# Substitutions in a minibinder against a DUF4351 protein

The target is a DUF4351 domain-containing protein from Crocosphaera watsonii.

Target sequence: MFELADLKKTKVYQEALGEGEEKEAFKLVLMLLKTRFQDLSPALTEQIQGLSTEQLENLAIALLNFGSETDLRQWLEQYG

Starting binder sequence: SERRRRRAARILFFFALYLALRFLADRGASERDREIALEALREALRAYREMGDRAKEAALEEMIRLVSQ

Here is the predicted structure of the unmutated complex.
């Protein structure tokens, strides 16, 4: 059984806690985006870095249905 | 505390989605990889159901469905 306590022992989780909540969310969303897209341009990365924690949560939900990087760009233009 | 619990749930949410997406993208993924992703997704789902966050609940339920196929 995987529990929240087991997550808290992981290196990824511990590193996220050592940073502010905005950087925490940003790094985790980048990790998600890299499962969908192999490389993100520096410009897109900077744009995502400027999003609030709430915006990053909404992006994580939206990206589950992105079919291409174009969808990411369109989302950022509309909601970013 | 409530703030710590919310922060931990958010990290779990992102991490569970990551494990699920990685499993779905990996042609060589094992049944163990599936079990790990499902376990994380179910833990996240439990947390967000308790909080009443319907959008995250729906996203996690869909990922569980996809990973379970």
């Amino acid at each position: 059984m995987f529990e929240l306590a087991d997550l808290k022992k992981t290196k990824v989780y511990q590193e996220a806690l050592g940073e502010g909540e905005e950087k925490e969310a940003f790094k985790l969303v980048l990790m998600l985006l890299k499962t969908r897209f192999q490389d993100l341009s520096p410009a897109l990365t900077e744009q995502i870095q400027g999003l609030s924690t709430e915006q990053l949560e909404n992006l994580a939900i939206a990206l589950l249905n992105f079919g291409s990087e174009t969808d990411l760009r369109q989302w950022l233009e509309q909601y970013g | 505390s409530e703030r710590r619990r919310r922060r931990a749930a958010r990290i779990l949410f992102f991490f569970a989605l990551y494990l699920a997406l990685r499993f779905l993208a990996d042609r060589g993924a094992s049944e163990r990889d599936r079990e790990i992703a499902l376990e994380a997704l179910r833990e996240a789902l439990r947390a967000y159901r308790e909080m009443g966050d319907r959008a995250k609940e729906a996203a996690l339920e869909e990922m569980i469905r996809l990973v379970s196929q």

All structures and outcomes here are computed predictions, with no binding measurements behind them.

## Trial 1: R10F, A25S

The starting design is the first baseline, and making R10F and A25S in its helix 1 is predicted to be strongly deleterious. Binder R10 forms salt bridges with target E21 and E57. Phenylalanine lies against target A25, T53 and E57 but has no charge to offer the glutamates. Binder position 25 makes no lasting contact as either alanine or serine, so the lost charge is the likelier cause, although the two substitutions are not separated.

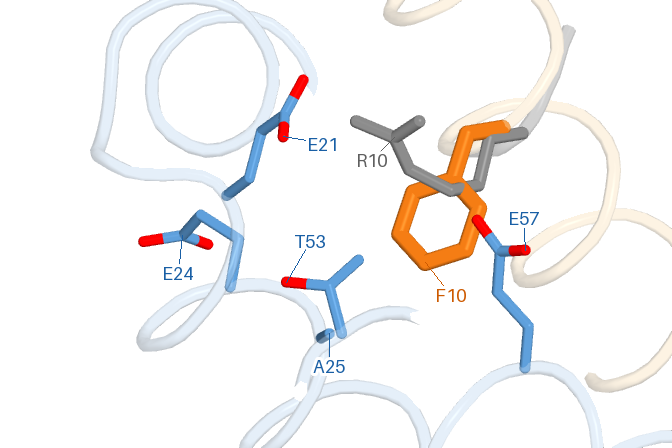
R10F near target E21, A25, T53 and E57, with the old side chain in gray, the new one in orange and target residues in blue. Throughout, dashed lines are the polar contacts of just the one model drawn; the text goes by what most predictions agree on, which may be fewer bonds.

## Trial 2: I11E, E43R

Pairing I11E in helix 1 with E43R in helix 2 is predicted to be highly deleterious. Binder I11 rests against target Y13, E24 and L28, while binder E43 only grazes target M1 and L4. The variant cannot be placed reliably on the target. Plausibly, a carboxylate at position 11 suits neither the nonpolar leucine nor the like-charged glutamate beside it.

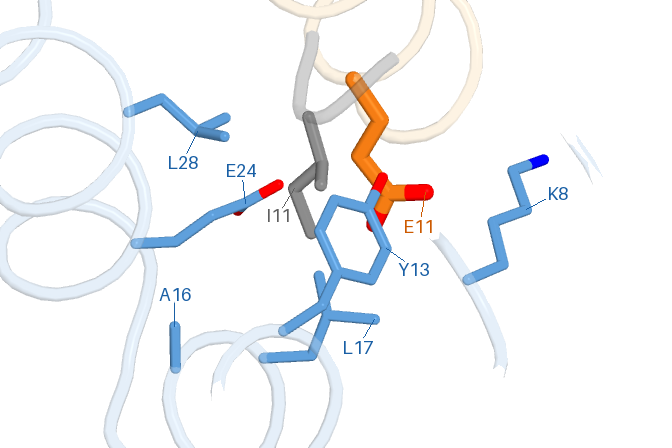
I11E with target residues including Y13, E24 and L28.

## Trial 3: A8Y, F15Q, E43N

The combination of A8Y, F15Q and E43N is predicted to be neutral, and the baseline stays. Binder F15 gives up its packing against target L7, and positions 8 and 43 lose their faint contacts. Elsewhere, binder R7 loses its salt bridge to target E21 and its hydrogen bond to the target E19 backbone, and binder I11 leaves target L28. These particular contacts appear dispensable in this setting.

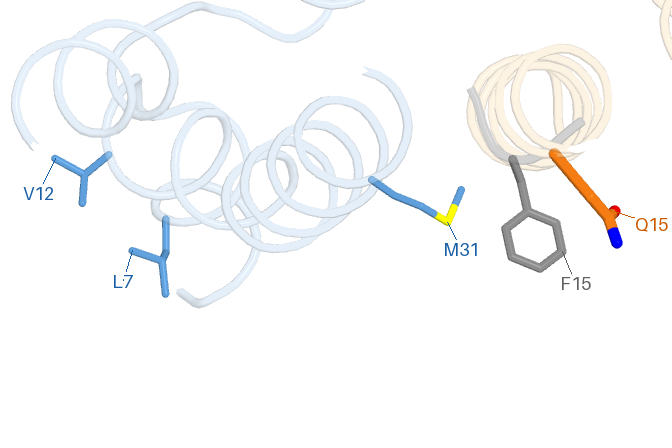
F15Q beside target L7, V12 and M31.

## Trial 4: R7S, A25P

Together, R7S and A25P are predicted to be severely deleterious. Binder R7 hydrogen-bonds to the backbone of target L17 and E19 and pairs with target E21 and E24. The variant has no dependable binding mode, and either substitution could be responsible. Serine lacks arginine's reach and charge, while proline lacks the backbone hydrogen that a helix uses and may distort helix 1.

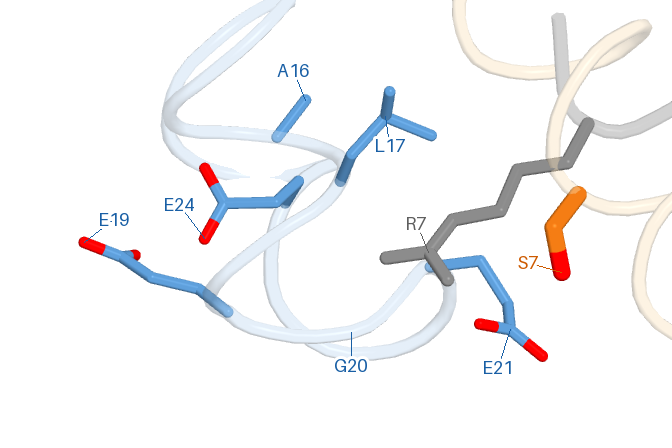
R7S and target residues including L17, E19, E21 and E24.

## Trial 5: R7Y, L12F

R7Y with L12F, both in helix 1, is predicted to be strongly deleterious. Tyrosine removes the positive charge facing target E21 and E24, and phenylalanine adds bulk where binder L12 meets target L4. The variant's placement is too uncertain to read new contacts, so lost charge pairing is only a possible explanation.

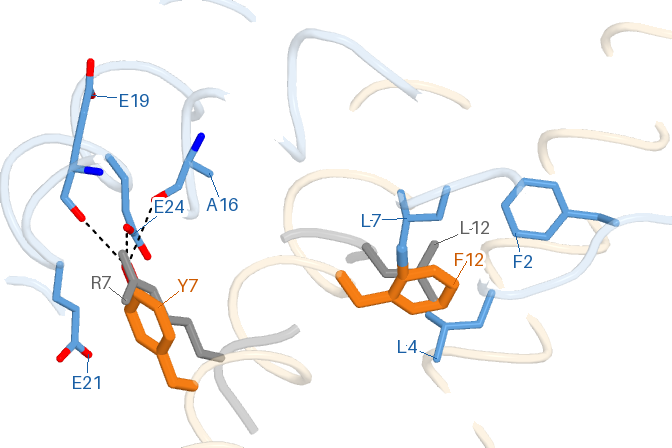
R7Y and L12F with target residues including L4, L7, E21 and E24.

## Trial 6: R7K, F13L, Y18R

This trial makes R7K, F13L and Y18R, and the result is predicted to be highly deleterious. In the baseline, binder F13 covers target I61, and binder Y18 lies on target M31 and T35. Both rings are removed, and no trustworthy complex emerges. Lysine preserves the charge at position 7 but lacks arginine's broad hydrogen-bonding group, so any of the three changes may contribute.

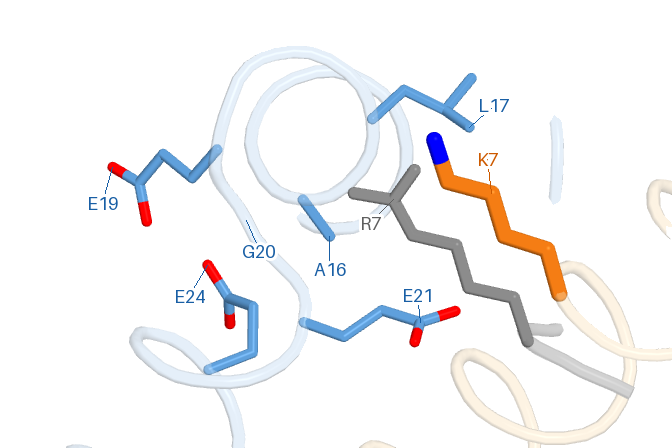
R7K near target L17, E19, E21 and E24.

## Trial 7: Y18H, L21V, E39A

Introducing Y18H, L21V and E39A is predicted to be strongly deleterious. Binder position 18 keeps target M31 but exchanges T35 for L32. Binder position 21 keeps target R36 and gains L32 and T35, but no longer reaches L64. Position 39, in helix 2, stays marginal. The smaller side chains at 18 and 21 still touch the target, but may cover this largely nonpolar surface less well.

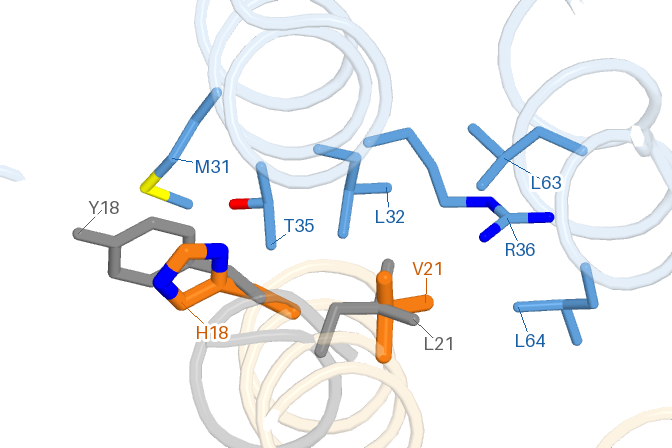
L21V and Y18H among target M31, L32, T35, R36 and L64.

## Trial 8: R7K, F13Y, L21N

The set R7K, F13Y and L21N is predicted to be severely deleterious. The model finds no reliable arrangement for the pair of proteins. Besides changing the side chain that faces target E21 and E24, the variant adds a hydroxyl to the ring on target I61 and puts an amide where leucine met target R36 and L64. Burying polar groups against nonpolar side chains is costly, which may be part of the explanation.

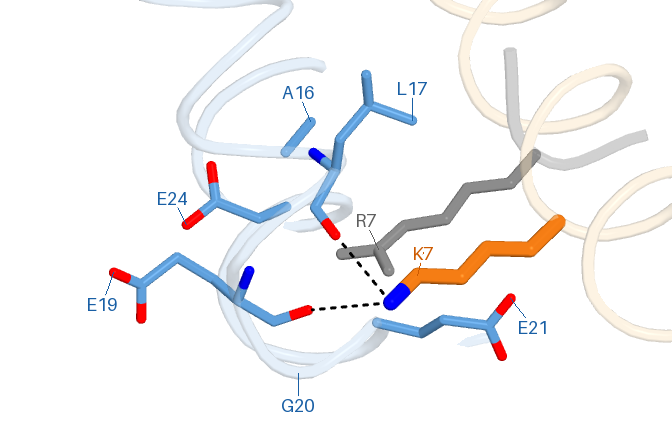
R7K with the surrounding target residues, including E19, E21 and E24.

## Trial 9: K56R

On its own, K56R in helix 3 is predicted to be strongly deleterious. Like the lysine, the arginine lies against target E57 and forms a salt bridge with it. Elsewhere, binder R7 loses its salt bridge to target E21, binder F14 leaves target L56, and binder I36 meets target F2. These shifts do not clearly explain so large an effect. Conserving charge is evidently not enough here.

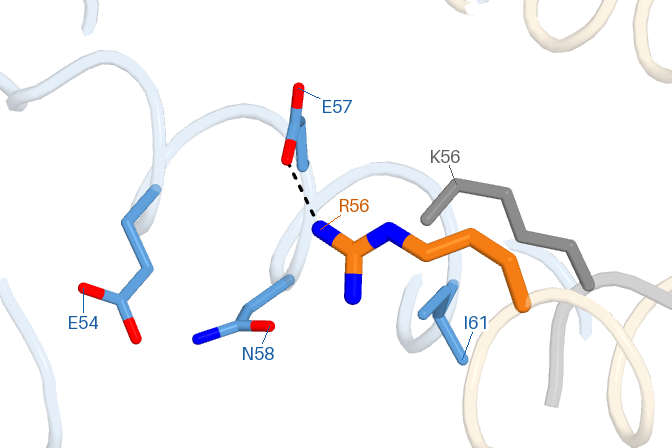
K56R beside target E54, E57, N58 and I61.

## Trial 10: M63Q

M63Q, also in helix 3, is predicted to be beneficial, and the variant becomes the baseline. Glutamine rests on target L64 as methionine did, while binder Y18 loses its contact with target T35. The contacts do not account for the gain. One possibility is that a polar tip on a side chain of similar length suits a partly exposed position.

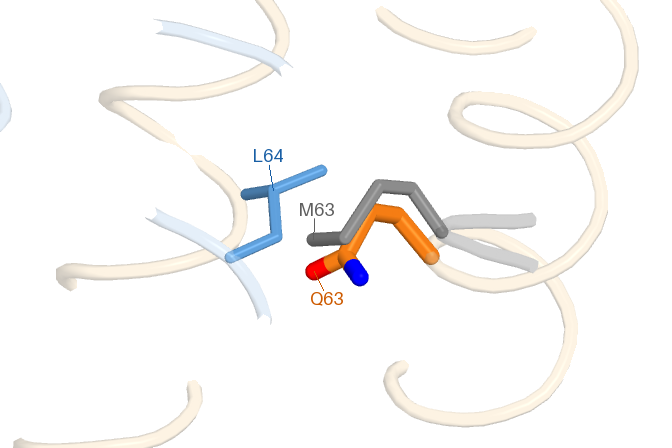
M63Q next to target L64.

## Trial 11: R4V, R7D, F14H

Adding R4V, R7D and F14H to the new baseline is predicted to be highly deleterious. Binder R4 has no persistent partner, but F14 sits in a mostly hydrophobic pocket that includes target A25, L28, V29, L56 and A60. The variant cannot be positioned with confidence. Histidine may be too polar for that pocket, and aspartate at position 7 would be expected to repel target E21 and E24.

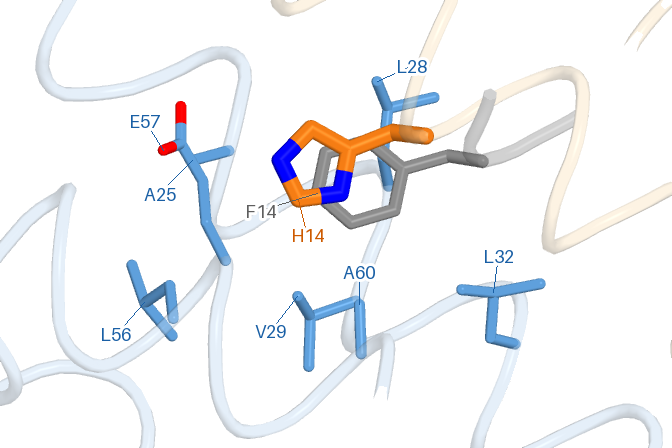
F14H among target residues including A25, L28, V29, L56 and A60.

## Trial 12: F14L, E43K

F14L together with E43K is predicted to be beneficial, and both are carried forward. Binder L14 keeps target A25, L28 and V29 while giving up L56, E57 and A60. Binder K43 now brushes target L4, and binder Y18 gains target L32. Position 14 therefore does not need an aromatic ring. A smaller nonpolar residue may let helix 1 seat more comfortably, but the charge reversal at 43 could also contribute.

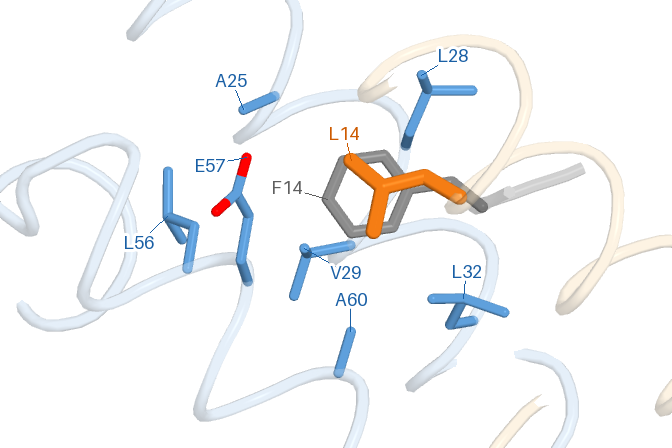
F14L with target A25, L28, V29, L56, E57 and A60.

## Trial 13: R3M, F13W, K43V

A variant with R3M, F13W and K43V is predicted to be strongly deleterious. Binder position 3 loses its salt bridge to target E21, and position 43 loses its light contact with target L4. Tryptophan spreads from target I61 onto E57 and A60, while binder R7, L14 and Y18 lose packing against target E21, A25 and L32, respectively. The larger ring may displace helix 1, though the lost charges are another candidate.

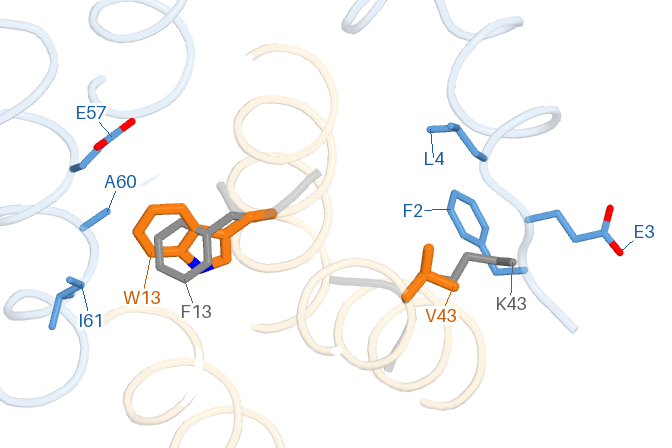
F13W and K43V with target residues including L4, E57, A60 and I61.

## Trial 14: R7Q, L12A, F13I

Combining R7Q, L12A and F13I is predicted to be severely deleterious. Binder Q7 still touches target E21, but lacks the arginine's salt bridge to target E24 and its hydrogen bond to the target A16 backbone. Isoleucine at 13 does not hold target I61, and position 12 remains peripheral. Binder K56 also loses its salt bridge to target E57. The changes at 7 and 13 seem the likeliest causes.

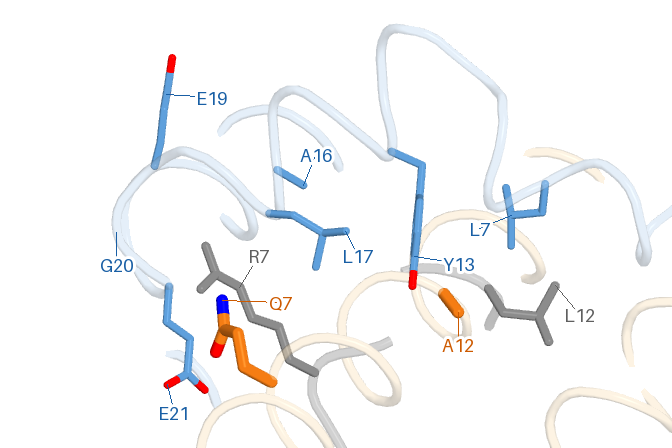
R7Q and L12A near target L7, Y13, A16, L17 and E21.

## Trial 15: R4I, R10S, R32Y

Replacing three arginines through R4I, R10S and R32Y is predicted to be deleterious. Binder S10 offers a hydrogen bond to target E57 in place of salt bridges to target E21 and E57 and packing against T53. Binder position 32 goes from grazing target M1 to packing and hydrogen bonding with target E3, and position 4 stays unengaged. The new contacts probably fail to offset the loss of positive charge near an acidic surface.

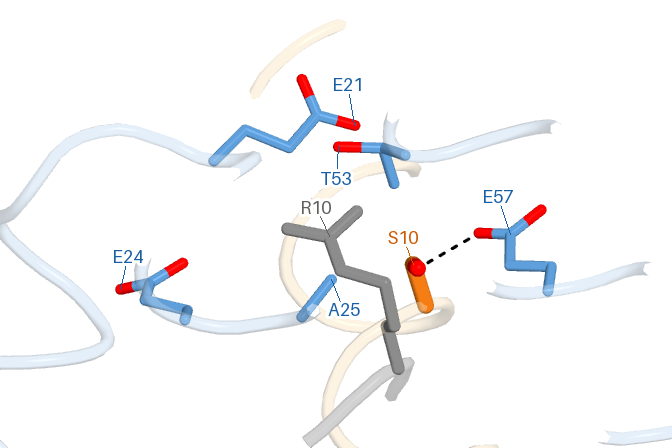
R10S beside target E21, T53 and E57.

## Trial 16: F15K, R22K, Y48Q

The trio F15K, R22K and Y48Q is predicted to be beneficial and enters the baseline. Binder F15 by now only skims target F2, L7 and L28, whereas lysine lies against L28, presumably using its hydrocarbon stem. Binder position 22 still grazes target T35, and 48 has no lasting contact. Binder Y18 regains target T35, while binder R10 loses its salt bridge to target E57 and binder L21 leaves target R36. K15 makes the clearest local change, but the trial does not isolate it.

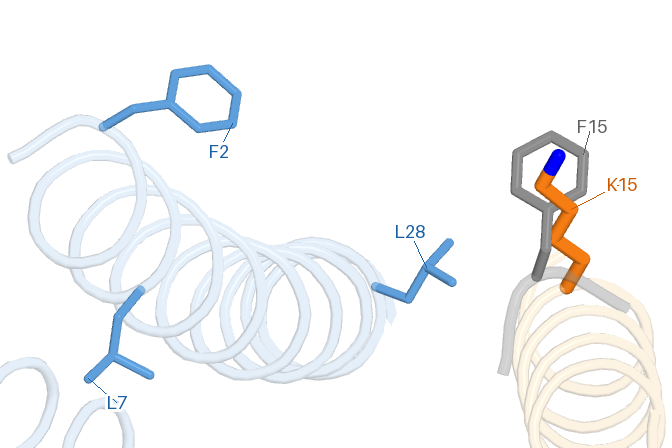
F15K with target F2, L7 and L28.

## Trial 17: F13A

The single substitution F13A is predicted to be highly deleterious. Cutting the ring back to a methyl group removes the surface that covers target I61, and the binder no longer has a well-defined position on the target. Since nothing else changes, this trial shows directly that the modelled interface depends on binder F13.

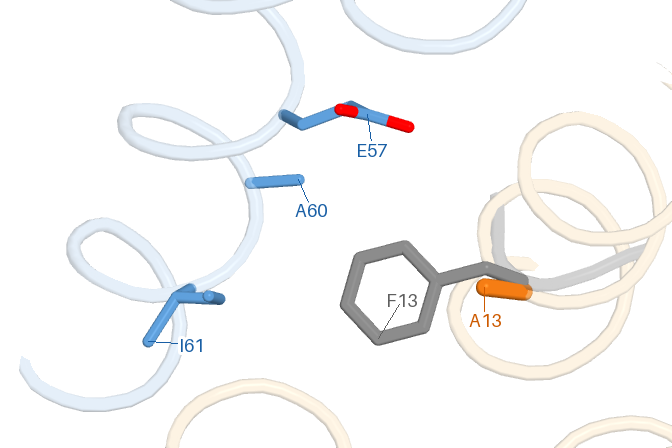
F13A, with the variant laid onto the earlier design's pose, near target E57, A60 and I61.

## Trial 18: I11M

I11M in helix 1 is predicted to be deleterious. Methionine keeps isoleucine's contacts with target E24 and L28 and adds target A25, so the contacts alone do not explain the decline. A flexible side chain may cost more to hold in place than a compact, branched one.

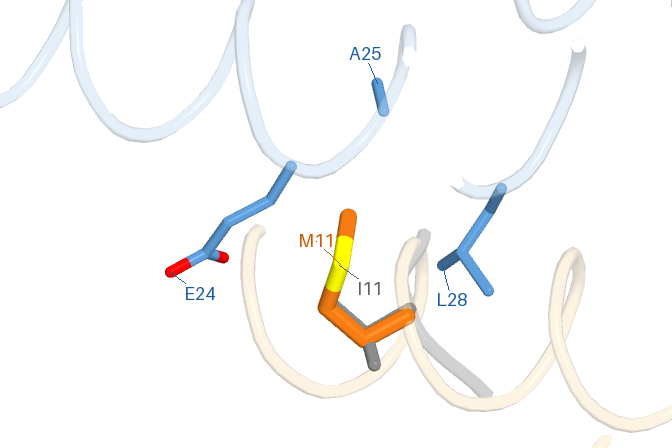
I11M beside target E24, A25 and L28.

## The final design and what the target favors

The best design is the baseline from trial 16, carrying F14L, F15K, R22K, E43K, Y48Q and M63Q. Together these substitutions are predicted to be strongly beneficial relative to the start, and the interface is modelled with confidence.

Final binder sequence: SERRRRRAARILFLKALYLALKFLADRGASERDREIALEALRKALRAQREMGDRAKEAALEEQIRLVSQ

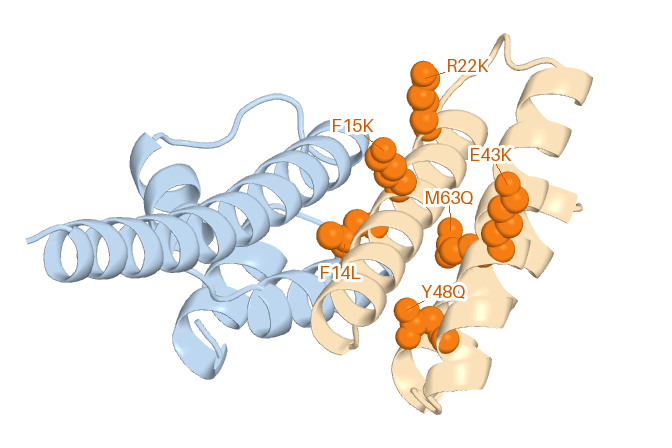
The whole final complex, with the target in pale blue, the binder in pale orange and side chains that differ from the start as orange spheres.

The predictions favor a nonpolar face on binder helix 1. Isoleucine at 11 meets target E24 and L28, phenylalanine at 13 covers target I61, and leucine at 14 fits against target A25, L28 and V29. Binder L17, Y18 and L21 extend this face over target M31, L32, T35, A60 and L64. Alongside it, lysine at 15 can rest on target L28.

They also favor positive charge opposite the target's glutamates. Binder R3 and R10 pair with target E21, and binder R7 with target E24. Every variant that replaces one of these arginines fares worse, though always in company with other substitutions. On helix 3, lysine is preferred to arginine at 56, opposite target E57. Binder A59 sits against target I61, and glutamine is preferred to methionine at 63, beside target L64.

The predictions argue against removing the ring at binder position 13 or putting methionine at 11. Less directly, they discourage neutral or acidic replacements for the interface arginines, polar residues at 11, 14 and 21, and shrinking 18 and 21 together. They appear to favor a well-matched size and charge at each position over simply touching more of the target.